# Design review: a nanobody against a Spirochaetota GerMN domain-containing protein

This site posed the problem of gripping a largely polar surface made mostly of loops. The target, a GerMN domain-containing protein from Spirochaetota, offered side-chain amides, exposed backbone and an aspartate, all of which water could satisfy. Among them lay a few nonpolar footholds, including an isoleucine, prolines and a tyrosine.

All structures and changes in binding described here were computed, and none was measured.

Target sequence: MKIYLSKFDENSGLSLISTYRVLNLGDAPLTSTISALLKGPTSEEQNNDIITNVPGNTFLRSIYVKEGVAYIDLSENFENNPYGRESTVLQLKQIVYTATEFSSVKAVQFLINGKIKAYIGGDGVIISKPLKRNDFS

Starting nanobody: EVQLVESGGGVVQPGGSLRLSCVASRITSIIGYIAWYRQTPGNQRDWLATIRFDDYTSYADSVKGRFTVSRDNAKNTVYLQMNSLRPEDTALYYCRDALYGYWGQGTLVTVSS

The two are predicted to dock like this:
Amino acid sequence: MKIYLSKFDENSGLSLISTYRVLNLGDAPLTSTISALLKGPTSEEQNNDIITNVPGNTFLRSIYVKEGVAYIDLSENFENNPYGRESTVLQLKQIVYTATEFSSVKAVQFLINGKIKAYIGGDGVIISKPLKRNDFS
Amino acid sequence: EVQLVESGGGVVQPGGSLRLSCVASRITSIIGYIAWYRQTPGNQRDWLATIRFDDYTSYADSVKGRFTVSRDNAKNTVYLQMNSLRPEDTALYYCRDALYGYWGQGTLVTVSS
Repeated sequence: MKIYLSKFDENSGLSLISTYRVLNLGDAPLTSTISALLKGPTSEEQNNDIITNVPGNTFLRSIYVKEGVAYIDLSENFENNPYGRESTVLQLKQIVYTATEFSSVKAVQFLINGKIKAYIGGDGVIISKPLKRNDFS
Repeated sequence: EVQLVESGGGVVQPGGSLRLSCVASRITSIIGYIAWYRQTPGNQRDWLATIRFDDYTSYADSVKGRFTVSRDNAKNTVYLQMNSLRPEDTALYYCRDALYGYWGQGTLVTVSS
């Protein structure tokens, strides 16, 4: 399964990067894939400057898909990113790009502890509506 | 301008312990995403441990159970507690701010019998 993390490059800074996981997907492949993303980079990935902008104590509460939107409910620690807009945008992009690798998913609606929030991060990145890949350009 | 300064390296016998420190100087911002690496001559740096801005920790298999990373936000300091040290742990140890790519200058650890 393809997941998305972040990579630091000395010349260009942080950007989104795709990477690969071998997963036992079972009956819930989207759940399994998002859970693998939340575990963060492997040792080999960290040796290649791959990191995550998703806080590490974030756990997945639930996922359901309705009318092409994945409703992804995350623990409150998902808001615990004290860095600026670039990091917060990558935090969101990692999940949206990973979820939208599934053909049944066109957008992600974030929930935190079961609630839709207006914003995330100190710079107020809007998460009140479903986010698509094109919303990050 | 963030500077990372490692300290606490030295010479220790096998089975001993050391605590390394990584201090961010010249800035009061949170040390949020710090990783420890080590390097032996002629080899690439190897990742050892990471502490993220939410205190989530992760470890390489080679050090899991022997090394512990922790943070004191009041001091802008990240620690690497190294226990049960072995001769193969002899290396130059670096901390890195993984979000912004800054490296410390390193502190030498020598484990010799």

Numbering runs sequentially along each chain, without an antibody scheme. Residues belong to the binder unless marked as the target's.

In the starting model, CDR1 placed Y33 against target I51, and the backbone of G32 hydrogen-bonded to target Y83. CDR2 covered the target's P55 to N57 and N80 to Y83 stretches. Framework residues Y37, W47 and T50 hydrogen-bonded to target Q46, while R96 of CDR3 paired with target D49. Each mutant was made from, and compared with, the best design at that point, called the parent.

## 1. Y56T

With Y56T, the predicted association of the binder with the target seemed to deteriorate sharply. In CDR2, Y56 had rested against target G56 and N57, whereas the mutant could not be placed reliably. Threonine was probably too small to cover the backbone that a glycine leaves exposed. The starting design remained the parent.

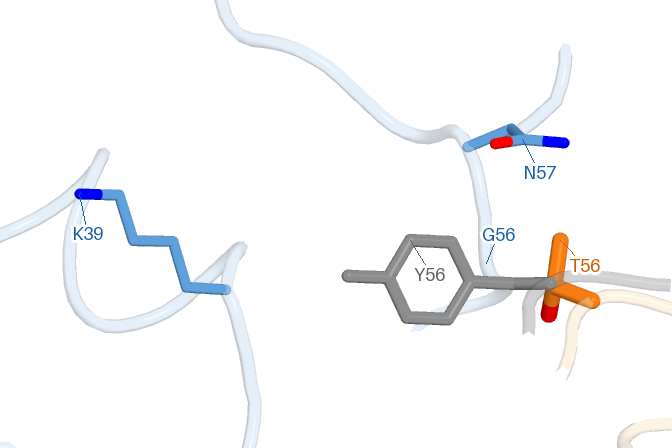
Y56T beside target K39, G56 and N57, with the old side chain in gray, the new one in orange and target residues in blue. In every panel, a dashed line is a polar contact in that particular model; the text goes by what most predictions agree on, which may be fewer bonds.

## 2. Y100K

With Y100K, the predicted affinity of the binder for the target rose. The CDR3 tyrosine had leaned on target Y83, while lysine only brushed target F8. Elsewhere, R52 gained a hydrogen bond to the backbone of target V54, and D54 lost its packing against target P55 and a backbone hydrogen bond to target N57. This mixed exchange did not clearly explain the gain. The mutant became the parent.

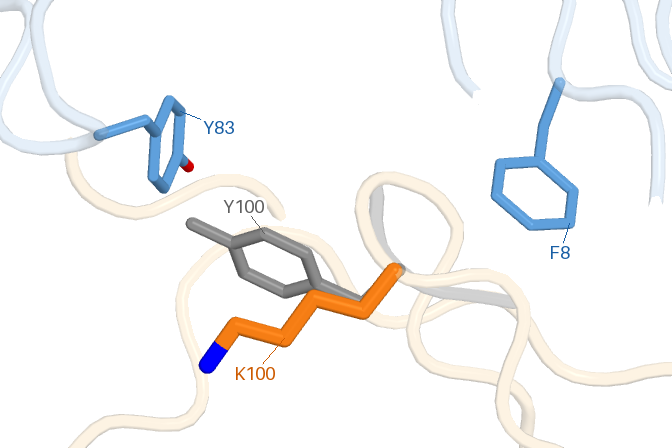
Y100K with target F8 and Y83.

## 3. R52V

With R52V in place, modelled binding fell. The CDR2 arginine had hydrogen-bonded to the backbone of target V54 and lain against target G56. Valine merely grazed target Y83, and the bond from T50 to target Q46 also disappeared. Reaching this loop plausibly required a long hydrogen-bond donor, and R52 stayed.

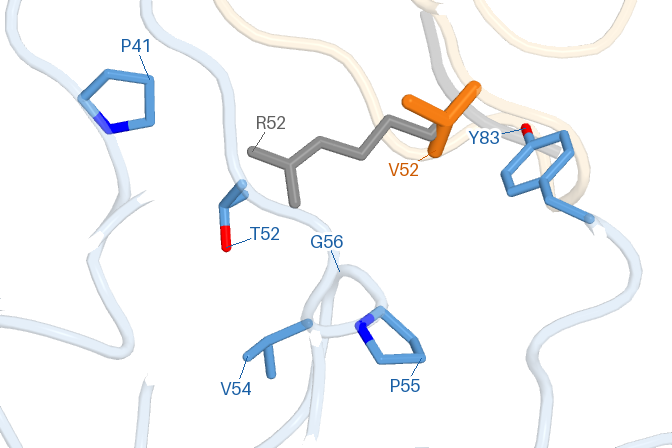
R52V among target V54, P55, G56 and Y83.

## 4. Y33I

With Y33I, the computed association seemed to weaken. The CDR1 ring had pressed against target I51, but isoleucine made only glancing contact with target I51 and T52, and G32 lost its hydrogen bond to target Y83. New packing by R52, D54 and A98 did not compensate, suggesting that hydrophobicity alone was insufficient at position 33. The mutation was dropped.

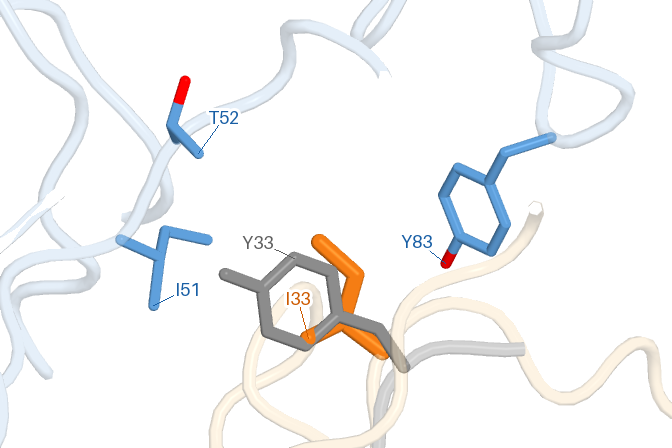
Y33I near target I51, T52 and Y83.

## 5. D54N + R96F + K100R

With D54N + R96F + K100R, the expected affinity fell steeply. In the parent, D54 of CDR2 hydrogen-bonded to target N77, R96 formed a salt bridge with target D49, and K100 skimmed target F8. The mutant had no dependable bound arrangement. Phenylalanine could not have kept the charge pair, making it a reasonable suspect, but the three effects were not separated. The set was discarded.

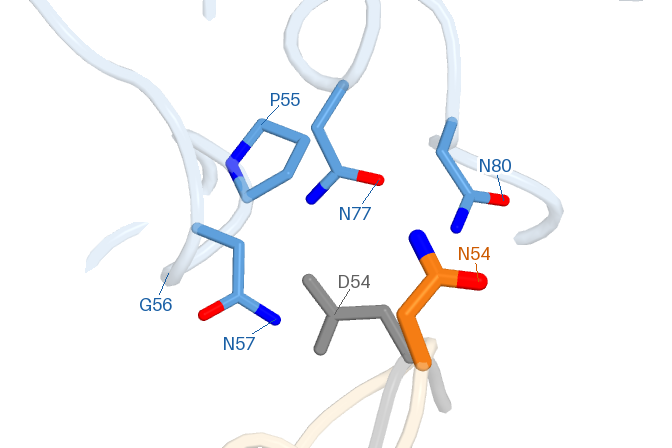
D54N, with the mutant laid onto the parent's pose, near target G56, N57, N77 and N80.

## 6. D54G

With D54G in place, predicted binding stayed about level. Glycine gave up the hydrogen bond to target N77 and made no lasting contact of its own. The aspartate therefore appeared to bring little net benefit, perhaps because its bond only just repaid the cost of drawing a charge out of water. The parent was unchanged.

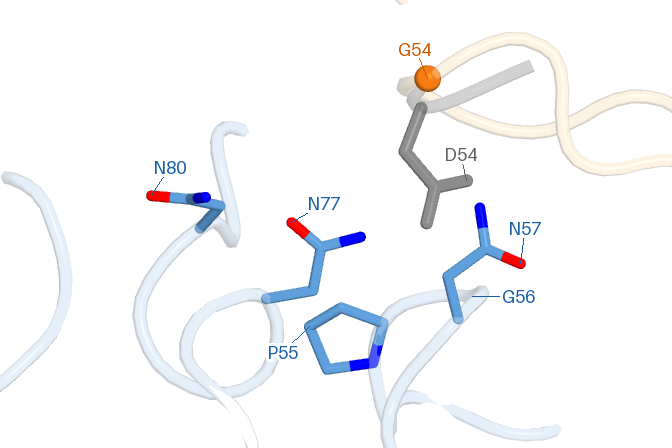
D54G alongside target P55, G56, N57, N77 and N80.

## 7. Y33T

With Y33T, the modelled association seemed to deteriorate. Position 33 lost its packing against target I51, although its backbone now hydrogen-bonded to target Y83. R52, F53 and D54 found extra packing, but R52 lost its bond to the backbone of target V54. As with isoleucine, a small branched side chain apparently could not replace the ring, so Y33 was retained.

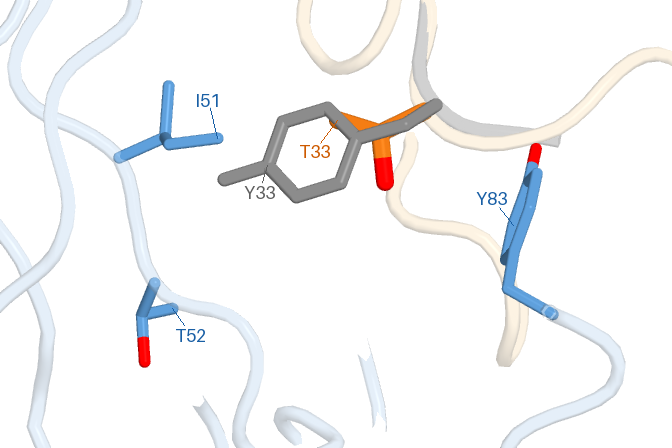
Y33T with target I51, T52 and Y83.

## 8. Y56I

With Y56I, the computed affinity stayed roughly where it was. Isoleucine still covered target G56, though no longer target N57. Y37 switched its hydrogen bond from target Q46 to target D49, S58 bonded to target Q46, and W47 settled against target N47. Meanwhile, the R96 salt bridge and the bond from D54 to target N77 were lost. Set beside Y56T, this suggested that enough nonpolar bulk could substitute for the ring. The parent kept Y56.

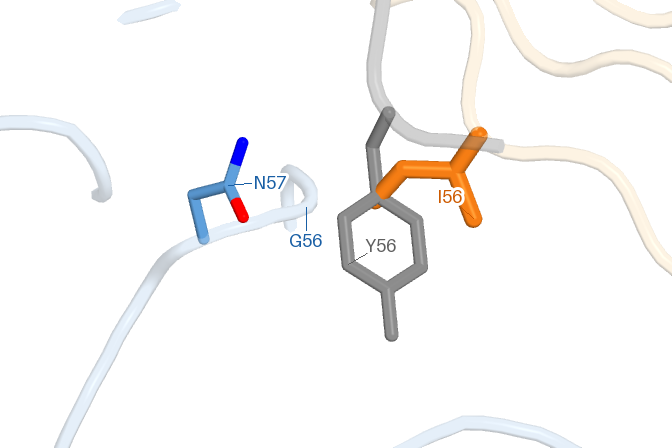
Y56I next to target G56 and N57.

## 9. A98H

With A98H in place, predicted binding fell. The CDR3 alanine had only lightly touched target F8 and I51, whereas histidine sat against target D49 and I51. However, R52 lost its hydrogen bond to the backbone of target V54. Accommodating a rigid, polar ring may have cost more than the added contact returned. The mutation was not kept.

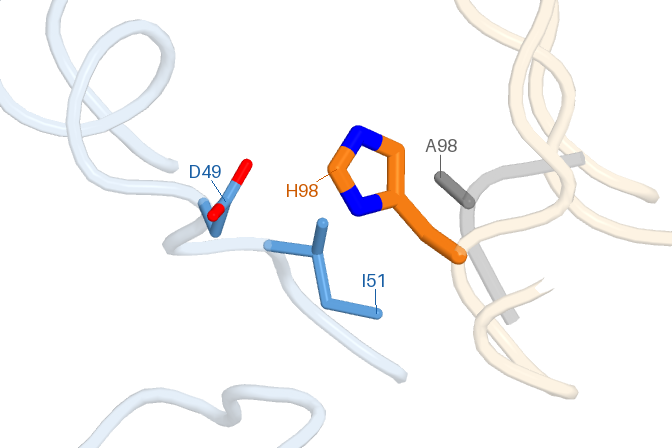
A98H beside target D49 and I51.

## 10. G101Y

With G101Y, the predicted association seemed to worsen greatly. This CDR3 glycine had made only marginal contact with target F8, yet its replacement left no credible model of the complex. Tyrosine may have crowded the interface or disfavored a backbone shape open to glycine, but the contacts did not settle the cause. G101 stayed.

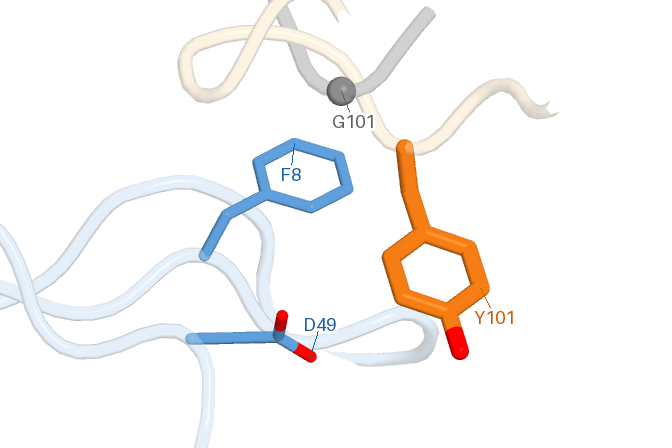
G101Y near target F8 and D49.

## 11. G32N + D54Y + S58L

With G32N + D54Y + S58L, the modelled affinity fell far below the parent's. G32 had bonded through its backbone to target Y83, D54 had bonded to target N77, and S58 of CDR2 had just reached target Q46. The mutant's placement was too uncertain to read new contacts. Every mutation added bulk, so crowding was possible, but none could be blamed individually. All were dropped.

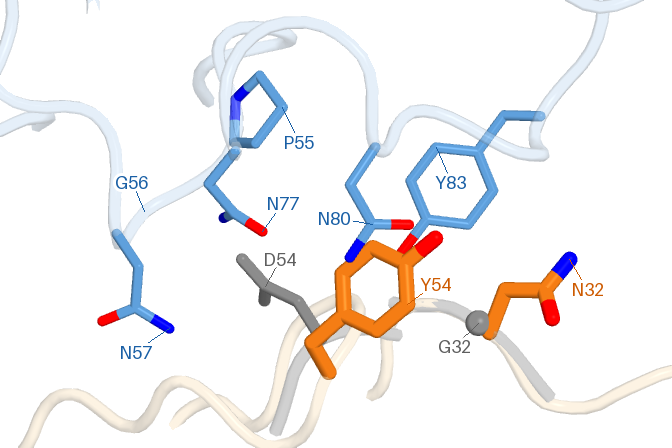
D54Y and G32N, with the mutant laid onto the parent's pose, among target N57, N77, N80 and Y83.

## 12. Y56R

With Y56R in place, computed binding fell sharply. Where tyrosine had covered target G56 and N57, arginine gave no trustworthy complex. Since isoleucine had been tolerated and threonine had not, the position seemed to need a sizeable nonpolar surface, which a flexible, charged side chain supplied poorly. The parent stood.

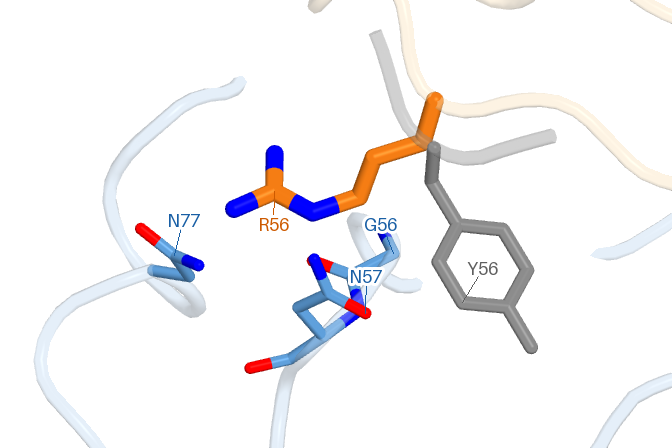
Y56R with target G56, N57 and N77.

## 13. Y33E + Y56Q + R96V

With Y33E + Y56Q + R96V, the expected association seemed to deteriorate severely. The set removed the Y33 ring from target I51, the Y56 ring from target G56 and N57, and the positive partner of target D49. No convincing binding mode emerged. Any of these losses could have contributed, and none of the mutations was carried forward.

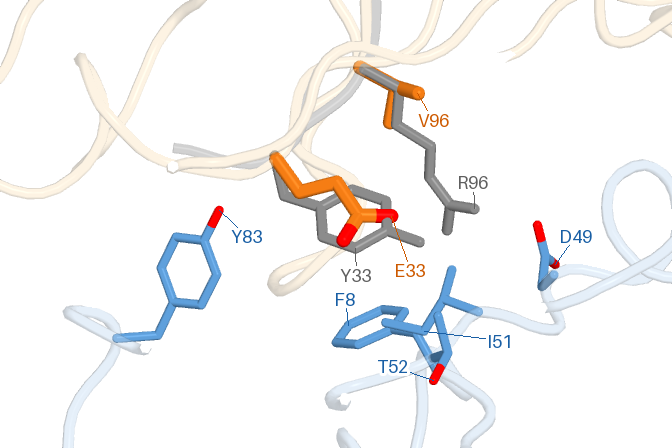
Y33E and R96V, with the mutant laid onto the parent's pose, near target D49, I51, T52 and Y83.

## 14. Y33W

With Y33W, the predicted affinity fell by a wide margin. Tryptophan preserved the aromatic character of the residue that had met target I51, but the binder could no longer be positioned with confidence. Its fused rings may have been too large. Together with the smaller replacements, this pointed to a fit particular to tyrosine, which was kept.

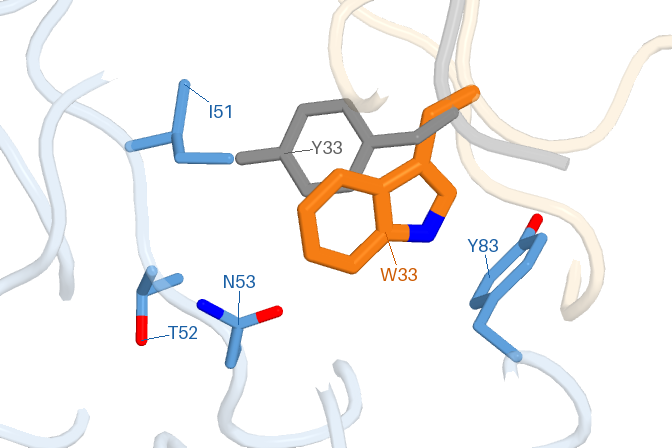
Y33W among target I51, T52, N53 and Y83.

## 15. R96K

With R96K in place, modelled binding stayed essentially level. Lysine formed a salt bridge with target D49, as arginine had. The positive charge therefore seemed more relevant than the shape of the group carrying it. R96 remained in the parent.

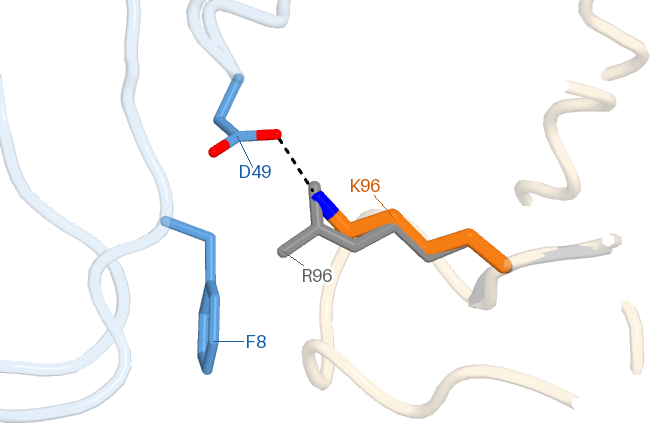
R96K beside target F8 and D49.

## 16. D54N

With D54N, the computed association seemed to improve. The hydrogen bond to target N77 disappeared and asparagine held no persistent contact, so the contacts did not explain the gain. One possibility, consistent with the level result for glycine, was that asparagine shed a costly charge without making the loop more flexible. The result also suggested that D54N alone had not caused the loss in mutant 5. This became the parent, carrying Y100K + D54N.

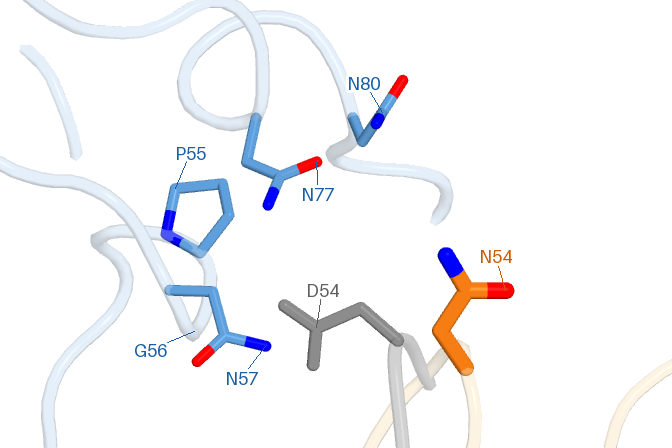
D54N with target P55, G56, N57, N77 and N80.

## 17. F53Q + S58D + A98M

With F53Q + S58D + A98M, the predicted affinity rose. In CDR2, F53 had lain against target N80, P82 and Y83. Glutamine instead met target P55, N81 and Y83, kept the backbone hydrogen bond to target Y83, and added a bond to target N81, a natural partner for an amide. D58 only skirted target P41 and Q46, while M98 turned alanine's light touch on target I51 into packing, perhaps fitting more flexibly than histidine had.

N54 also gained packing against target N77 and hydrogen bonds to the backbone of target G56 and N77, while Y56 lost contact with target N57. No mutation in the set was tested alone, so the credit belonged to the combination, which was kept.

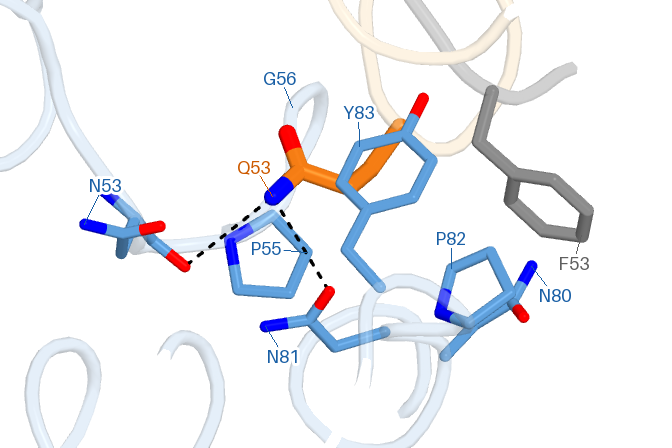
F53Q among target P55, N80, N81, P82 and Y83.

## The resulting design

Mutant 17 was the best design overall. It carried F53Q + D54N + S58D + A98M + Y100K, its interface was modelled with confidence, and its predicted binding was far better than that of the starting nanobody.

Final sequence: EVQLVESGGGVVQPGGSLRLSCVASRITSIIGYIAWYRQTPGNQRDWLATIRQNDYTDYADSVKGRFTVSRDNAKNTVYLQMNSLRPEDTALYYCRDMLKGYWGQGTLVTVSS

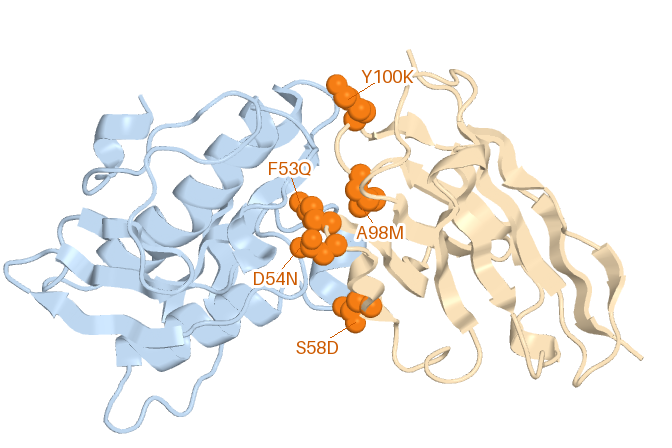
The whole final complex, with the target in pale blue, the binder in pale orange and side chains that differ from the start as orange spheres.

## What this target wanted from a binder

The predictions favored tyrosine at position 33 against target I51, arginine at 52 reaching the backbone of target V54, and a substantial nonpolar surface at 56, from tyrosine or isoleucine, over target G56. Arginine or lysine at 96 suited target D49, although the rearranged Y56I mutant held level without that bridge. In the final model, Y37, W47 and T50 still held target Q46, and G32 and L99 still met target Y83, but none of these was probed alone.

The models also preferred asparagine to aspartate at 54 and lysine to tyrosine at 100. Glutamine at 53, aspartate at 58 and methionine at 98 were supported only as a set.

The predictions argued against shrinking or enlarging Y33, shortening R52 to valine, and placing threonine or arginine at 56, histidine at 98 or tyrosine at 101. Every mutant that introduced a new aromatic ring fared worse than its parent in the models. The favored design kept the existing tyrosines at 33 and 56 and presented neutral amides from CDR2 to the target's asparagines and exposed backbone.